The starting design was a 112-residue nanobody directed at the 4-vinyl reductase 4VR of Methanotorris formicicus. All structures and binding effects described here were computed, not measured, and may be mistaken. Residues are numbered sequentially along each chain, without an antibody numbering scheme.

Target sequence: MSYIAIKKIKEKGSEITLYEIGYEFGKFLKPKNIRELKTFFRKNNLGILEIESRKPFILKVRECAMCGGLEINEPICYFDAGLLAGALECILNKTVVVDEIKCMGQGYDACYFKIGVVNNNPTISEY

Starting nanobody: EVQLVESGGGLVQAGGSLRLSCVASGISSNGGARAWYRQPPGNERDWVATIYYGRTYYADSVKGRFTVSRDNAKNTLYLQMNSLEPEDTATYYCWDLRNDIWGQGTLVTVSS

The predicted pose of the binder on its target:
């Protein structure tokens, strides 16, 4: 995907559309736990899904299929973010939002996704 | 450099309305998750509402009465509070998921 195409997607607000498509897909998968989701990523060549941190809750995807070979200045993996959100809602039985904070297209070693549970109080987090 | 600044709090009669604002600086508004929380006097901070791109989420206690919205061009988050009740009295805080930062809060007092 070229830098120009990514820029056009953002101009039209297509980030939310990609996120929503991913979200519906993740909900459709109905994984019971993160291990099933890791297996899905591996079997479908989406990358290698790992838990980077539990507090704050961060997942990472190594060898990400969405942004490999791109040269961009911001995170762009909206479909993956949505997929993780929809899948995690099934696993956690809670509404979540997922935001990509670092992307392989930017030159990082993986794509990093920060998980926000919508109805949690962040100041009560256990660390 | 990175900060959130809430405003619009004050004293209001029960049944009244109030609109809170949260202006962000030092971070771009890109549709990422931002939320309102509130801390009633002597109590823990409670989640109120979240906006993420075009989706909104509300705590059951405020659903139908409060509306969260944002203006990405002004990098500003809003909370419209209608049909206010004394139990809505709290310091209201703005929060940004990506940067995990909070504003200083704005006090809302609802009198009977």
């Amino acid at each position: 995907m070229s830098y120009i195409a990514i820029k056009k997607i953002k101009e039209k607000g297509s980030e939310i559309t990609l996120y929503e498509i991913g979200y519906e897909f993740g909900k459709f998968l109905k994984p019971k736990n993160i291990r099933e989701l890791k297996t899905f990523f591996r079997k479908n060549n989406l990358g290698i899904l790992e838990i980077e941190s539990r507090k704050p809750f961060i997942l990472k995807v190594r060898e990400c299929a969405m942004c490999g070979g791109l040269e961009i200045n911001e995170p762009i993996c909206y479909f993956d973010a949505g997929l993780l959100a929809g899948a995690l809602e099934c696993i956690l039985n809670k509404t979540v939002v997922v935001d990509e904070i670092k992307c392989m297209g930017q030159g990082y070693d993986a794509c990093y996704f920060k998980i926000g549970v919508v109805n949690n109080n962040p100041t009560i987090s256990e660390y | 450099e990175v900060q959130l600044v809430e405003s619009g709090g004050g004293l209001v009669q029960a049944g009244g309305s109030l609109r809170l604002s949260c202006v962000a600086s030092g971070i771009s508004s890109n549709g990422g998750a931002r939320a309102w929380y509130r801390q009633p006097p002597g109590n823990e901070r409670d989640w109120v509402a979240t906006i993420y791109y075009g989706r909104t989420y509300y705590a059951d206690s405020v659903k139908g009465r409060f509306t969260v919205s944002r203006d990405n061009a002004k990098n500003t988050l809003y909370l419209q509070m209608n049909s206010l009740e004394p139990e809505d009295t709290a310091t209201y805080y703005c929060w940004d998921l990506r940067n995990d930062i909070w504003g200083q809060g704005t006090l809302v007092t609802v009198s009977s």

The nanobody lay across two target strands and a neighbouring helix. In CDR2, Tyr52, Tyr53 and Arg55 met the target's helical Tyr19, Ile16 and Glu20, respectively, while Tyr57 rested on its Thr95 and Val118. Ala33 of CDR1 and Leu97 and Arg98 of CDR3 faced the strands, and framework aromatics lay along the target's C-terminal stretch.

## Step 1: positions 50 and 97

The effect of T50I with L97Q was to reduce predicted binding relative to the start. Ile50 gained packing on target Val118, but binder Tyr57 lost it. Leu97 had rested on target Lys114 and Gly116, with a backbone hydrogen bond to Lys114; the polar Gln97 only grazed these strands, which may have outweighed any gain.

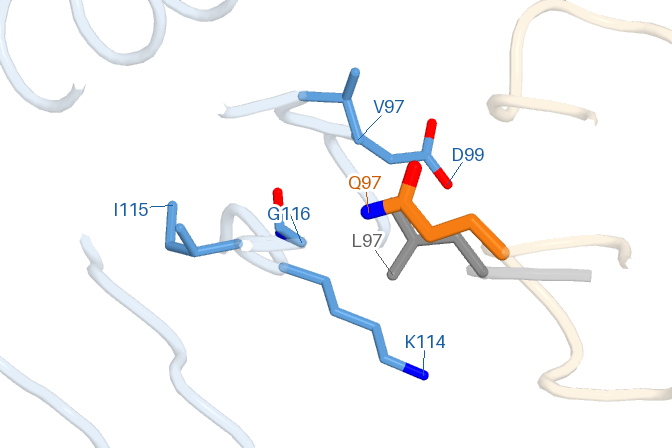
L97Q beside target Val97, Asp99 and Lys114 to Gly116, with the old side chain gray, the new one orange and target residues blue. The close-ups each come from a single predicted structure, whose polar contacts are dashed; the text counts only contacts that most of the models share.

## Step 2: positions 52 and 97

The Y52L, L97V variant was dropped as a weaker predicted binder. Leu52 kept contact with target Tyr19 and Val97 but, lacking a hydroxyl, lost the hydrogen bond to the backbone of target Val98. The binder's shorter Val97 retained only packing on Lys114, and the pose shifted.

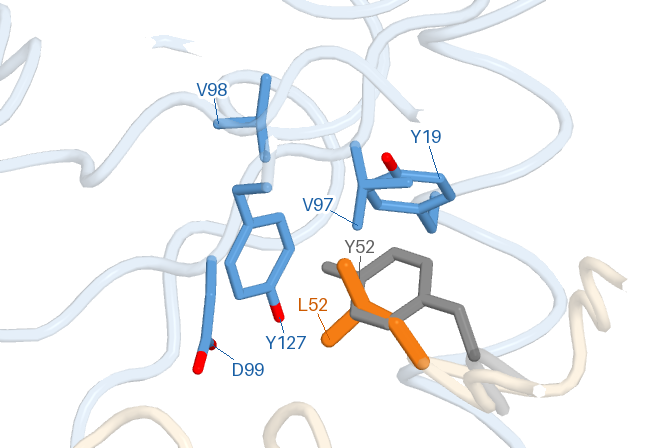
Y52L with target Tyr19, Val97, Val98 and Asp99.

## Step 3: positions 50 and 97

For T50Y with L97E, the computed verdict was strongly detrimental. No reliable pose emerged, so explanations are conjecture. Tyrosine may have crowded the space beside target Val118, and glutamate would have brought a negative charge near target Asp99.

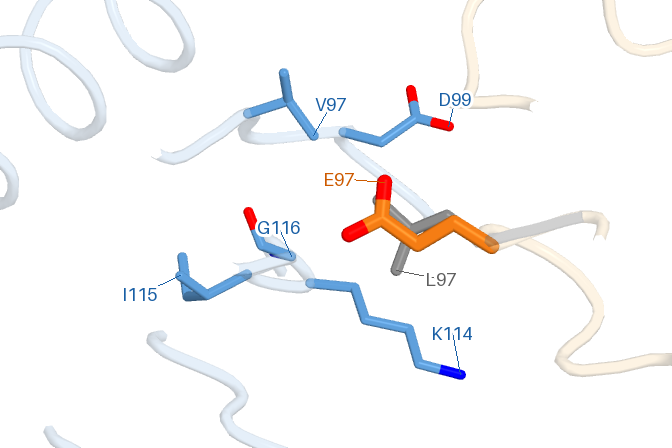
L97E laid onto the earlier design's pose, with target Val97, Asp99 and Lys114 to Gly116.

## Step 4: positions 50, 53 and 55

Together, T50D, Y53A and R55M sharply reduced predicted binding and left the pose uncertain. They removed the ring that had covered target Ile16 and the charge that had paired with Glu20, while placing an acid near the nonpolar Val118. Any of these could have been costly.

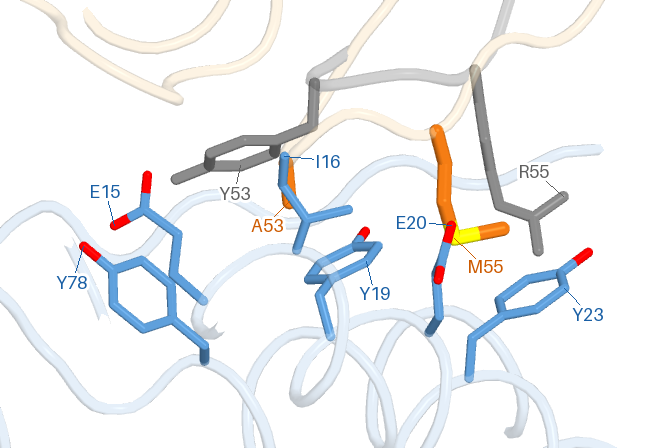
R55M and Y53A with target Ile16, Tyr19, Glu20 and Tyr23.

## Step 5: positions 32 and 95

The G32H, W95D variant was set aside, with binding expected to weaken. His32, like the glycine, merely brushed target Asp99. Asp95 gave up the tryptophan's packing on target Pro122, a plausible cost, and binder Arg55 switched its salt bridge from Glu20 to Glu24.

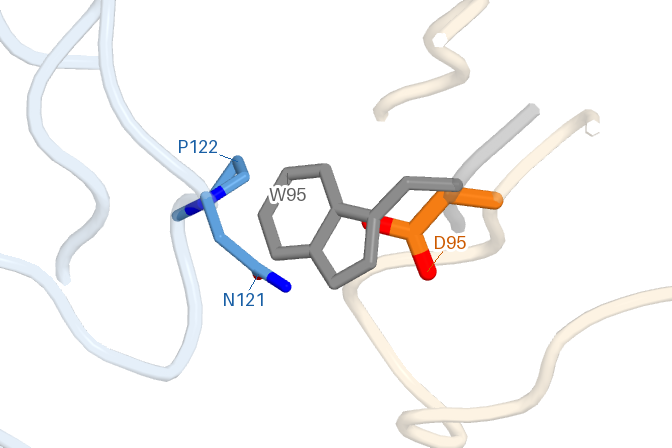
W95D with target Asn121 and Pro122.

## Step 6: positions 50 and 100

T50I with D100Y was judged detrimental to predicted binding. The binder's Asp100 had made only marginal contact with target Lys114, though their opposite charges may have helped. The variant had no dependable pose to show what changed.

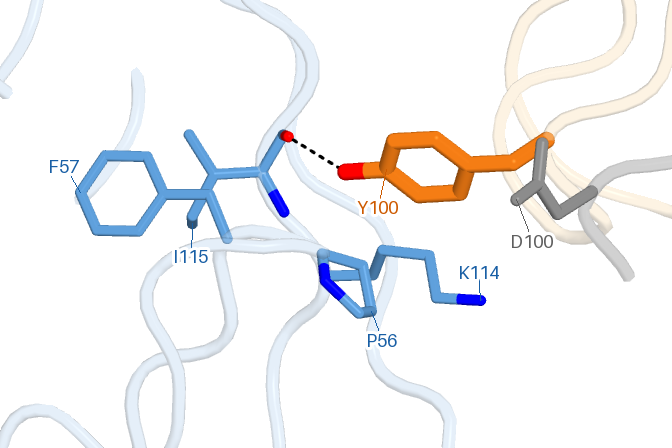
D100Y with target Pro56, Phe57, Lys114 and Ile115.

## Step 7: positions 33, 57 and 97

What A33V, Y57D and L97D did to modelled binding was to reduce it greatly. No convincing pose remained. Two hydrophobic side chains, facing target Val118 and Gly116, had become short acids that would be costly to bury. The effect of a larger residue 33 against target Val97 could not be separated.

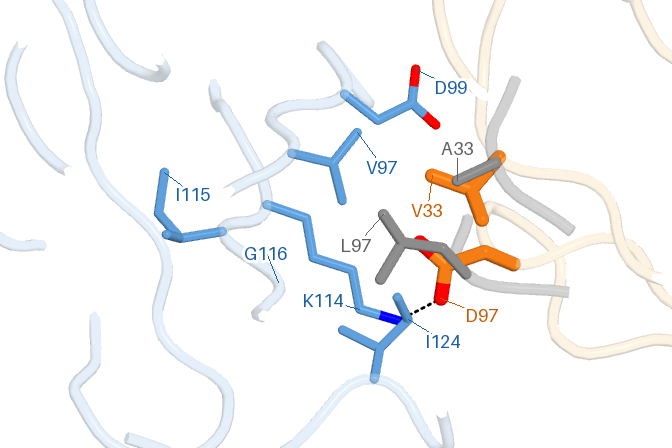
L97D and A33V with target Val97, Asp99 and Lys114 to Gly116.

## Step 8: positions 57 and 100

The Y57R, D100F variant was discarded, predicted to bind far worse. Its placement was unresolved. The uncharged patch of target Thr95 and Val118 may have suited arginine less than a ring, and the binder again lost its acid near Lys114.

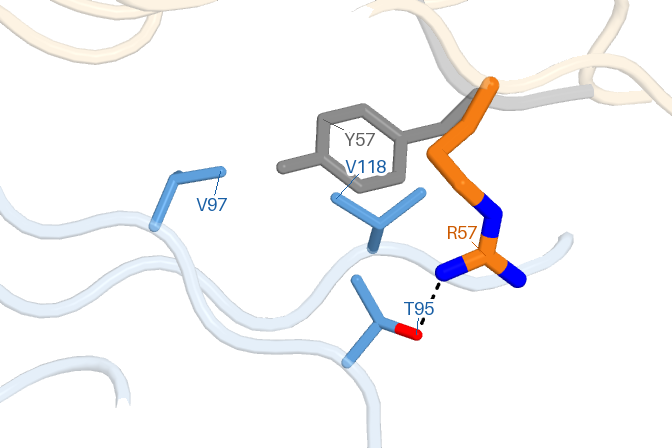
Y57R with target Thr95, Val97 and Val118.

## Step 9: positions 97, 98 and 100

The prediction for L97K, R98K and D100Y was strongly unfavorable, with no trustworthy pose. Lysine preserved the charge with which Arg98 had bound target Asp99. The other mutations put a positive charge near target Lys114 and removed a negative one, making them plausible causes.

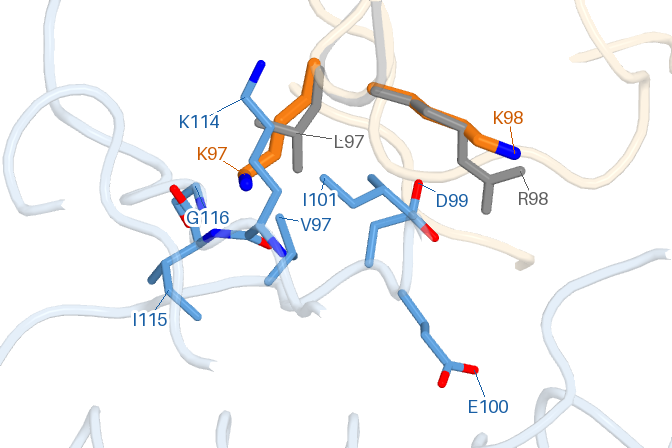
L97K and R98K laid onto the earlier design's pose, with target Asp99, Ile101 and Lys114.

## Step 10: positions 53 and 97

Combining Y53K and L97F improved predicted binding, and this became the best design so far. Phe97 kept the backbone hydrogen bond and spread over target Val97, Asp99, Lys114, Ile115 and Gly116. Glycine's lack of a side chain probably left room for a flat ring. Lys53 traded contact with target Ile16 for packing on Tyr19 and a salt bridge to Glu15, so either mutation could have contributed.

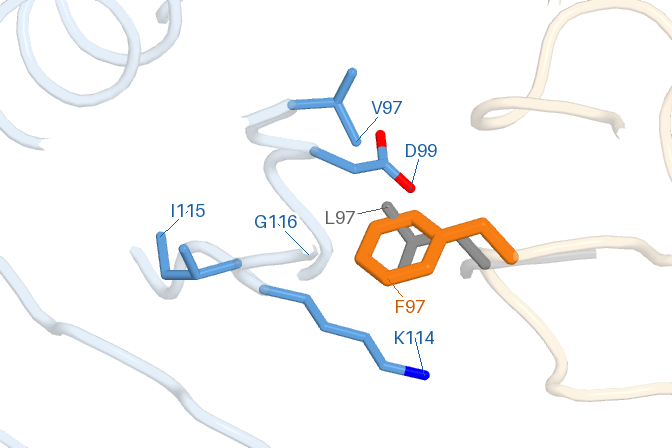
L97F with target Val97, Asp99 and Lys114 to Gly116.

## Step 11: positions 52, 55 and 97

The Y52L, R55Y, F97L variant was dropped, its predicted binding below that of the best design so far. Leu52 lost the hydrogen bond to target Val98. Tyr55 still lay on Glu20 and Tyr23 but could not replace arginine's salt bridges to Glu20 and Glu24. Leu97 covered less of the strands than phenylalanine had.

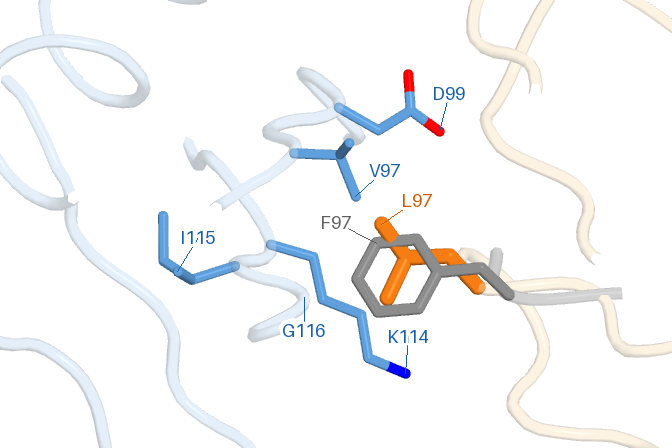
F97L with target Val97, Asp99 and Lys114 to Gly116.

## Step 12: positions 52 and 57

For Y52L with Y57W, the modelled verdict was detrimental. Trp57 extended its packing from target Thr95 and Val118 to Val97. However, Leu52 again offered no hydrogen bond, and binder Lys53 lost its salt bridge to Glu15. The extra nonpolar contact apparently did not compensate.

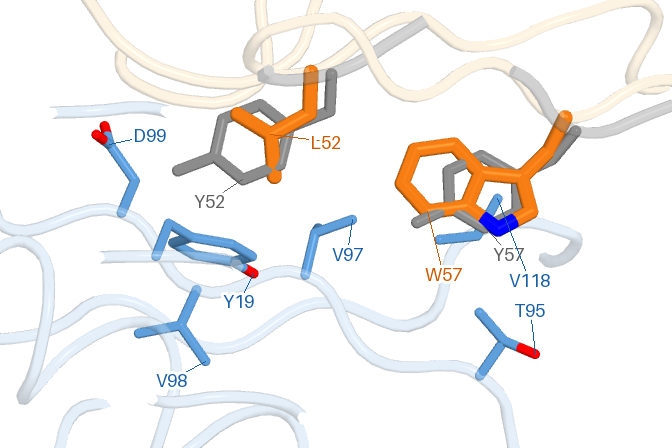
Y52L and Y57W with target Tyr19, Thr95, Val97, Val98 and Val118.

## Step 13: positions 32 and 97

G32A with F97S caused a large fall in predicted binding. Ala32 stayed at the fringe of target Asp99. Ser97 kept the backbone hydrogen bond to Lys114 but lost all of the ring's packing, suggesting that the side chain supplied much of this position's value.

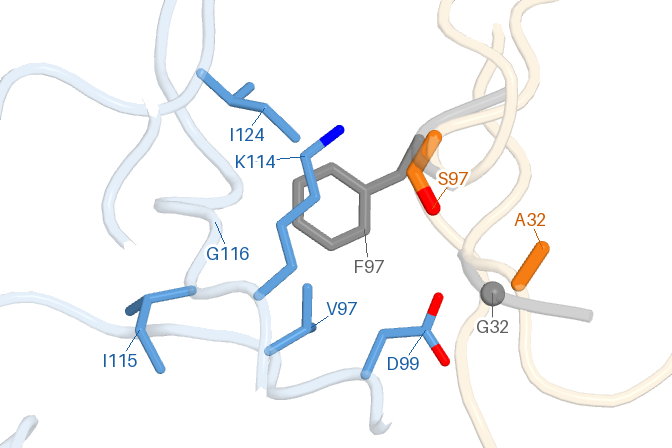
F97S and G32A with target Val97, Asp99 and Lys114 to Gly116.

## Step 14: positions 33 and 98

The A33T, R98K variant was kept as a better predicted binder. Where alanine had by now only skimmed target Val97, Thr33 packed against it and hydrogen-bonded to Asp99 through both backbone and side chain. Lys98 lay on target Asp99 and Ile101 without arginine's salt bridge or backbone bond to Lys114, while binder Lys53 turned from Glu15 to pair with Asp99. Threonine's mix of methyl and hydroxyl offered a likely explanation, though it was not tested alone.

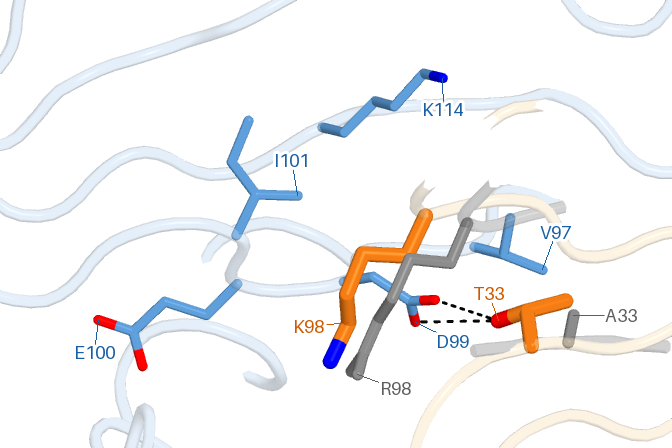
R98K and A33T with target Val97, Asp99, Ile101 and Lys114.

## Step 15: positions 52, 57 and 97

Y52K, Y57N and F97Y were computed to be highly detrimental, and no pose could be assigned with confidence. The binder gave up rings that had covered target Tyr19 and Val118, and added a hydroxyl to the closely packed ring at 97. Their separate effects remained unknown.

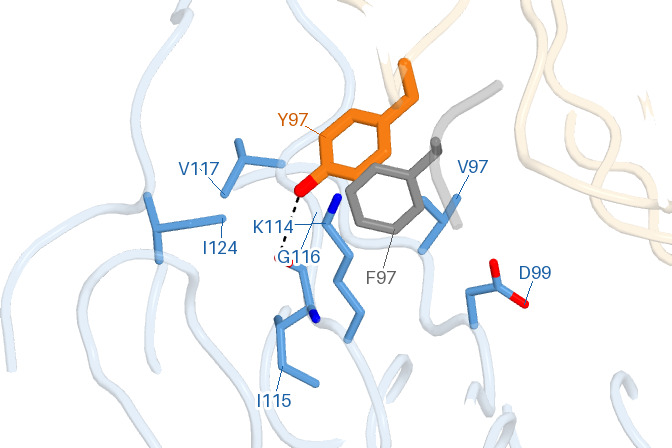
F97Y with target Val97, Asp99 and Lys114 to Gly116.

## Step 16: positions 31, 52 and 53

The effect of G31T, Y52N and K53Y was to improve predicted binding over the best design so far, and all were kept. Thr31 reached target Glu15, where glycine had made no lasting contact. Asn52 lost the bond to Val98 but retained a hydrogen bond to Tyr19 and packing on Tyr19 and Val97. The restored Tyr53 gave up lysine's salt bridge to Asp99 and nestled among target Ile16, Tyr19 and Tyr78, perhaps helped by its smaller neighbour.

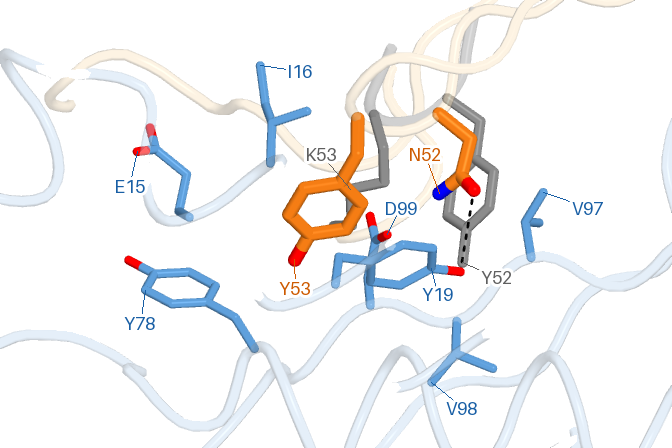
Y52N and K53Y with target Ile16, Tyr19, Tyr78 and Val97.

## What the predictions favored

The design from step 16 was the best overall, with a confidently modelled interface and far better predicted binding than the start. It carried G31T, A33T, Y52N, L97F and R98K.

Final nanobody: EVQLVESGGGLVQAGGSLRLSCVASGISSNTGTRAWYRQPPGNERDWVATINYGRTYYADSVKGRFTVSRDNAKNTLYLQMNSLEPEDTATYYCWDFKNDIWGQGTLVTVSS

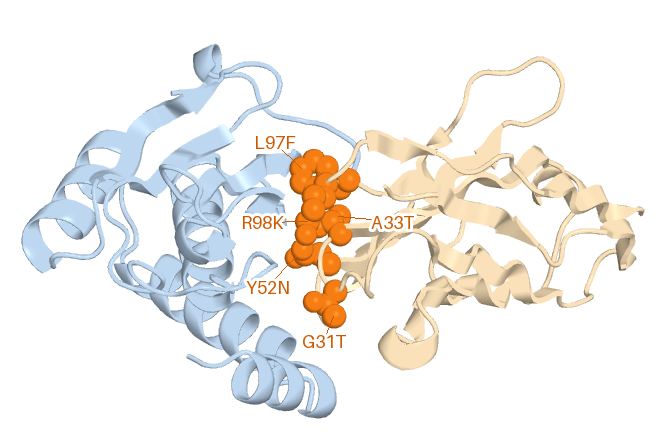
The final complex, with the target pale blue, the binder pale orange and side chains that differ from the start as orange spheres.

On the target's strands, the predictions favored phenylalanine at binder position 97, covering the surface around Gly116, and threonine at 33, serving both Val97 and Asp99. Lysine at 98 rested on Ile101. Along the helix, they favored threonine at 31 against Glu15, a hydrogen-bonding residue at 52 beside Tyr19, an aromatic ring at 53 over Ile16, and arginine at 55 opposite Glu20. Binder Tyr57 and Trp47 supplied aromatic cover for Val118.

Variants with small, polar or charged residues at 97, leucine at 52, nonaromatic residues at 57, or replacements of Thr50, Arg55 or Asp100 all had poorer predicted binding. Because mutations always came in groups, these are patterns to avoid rather than proven individual effects.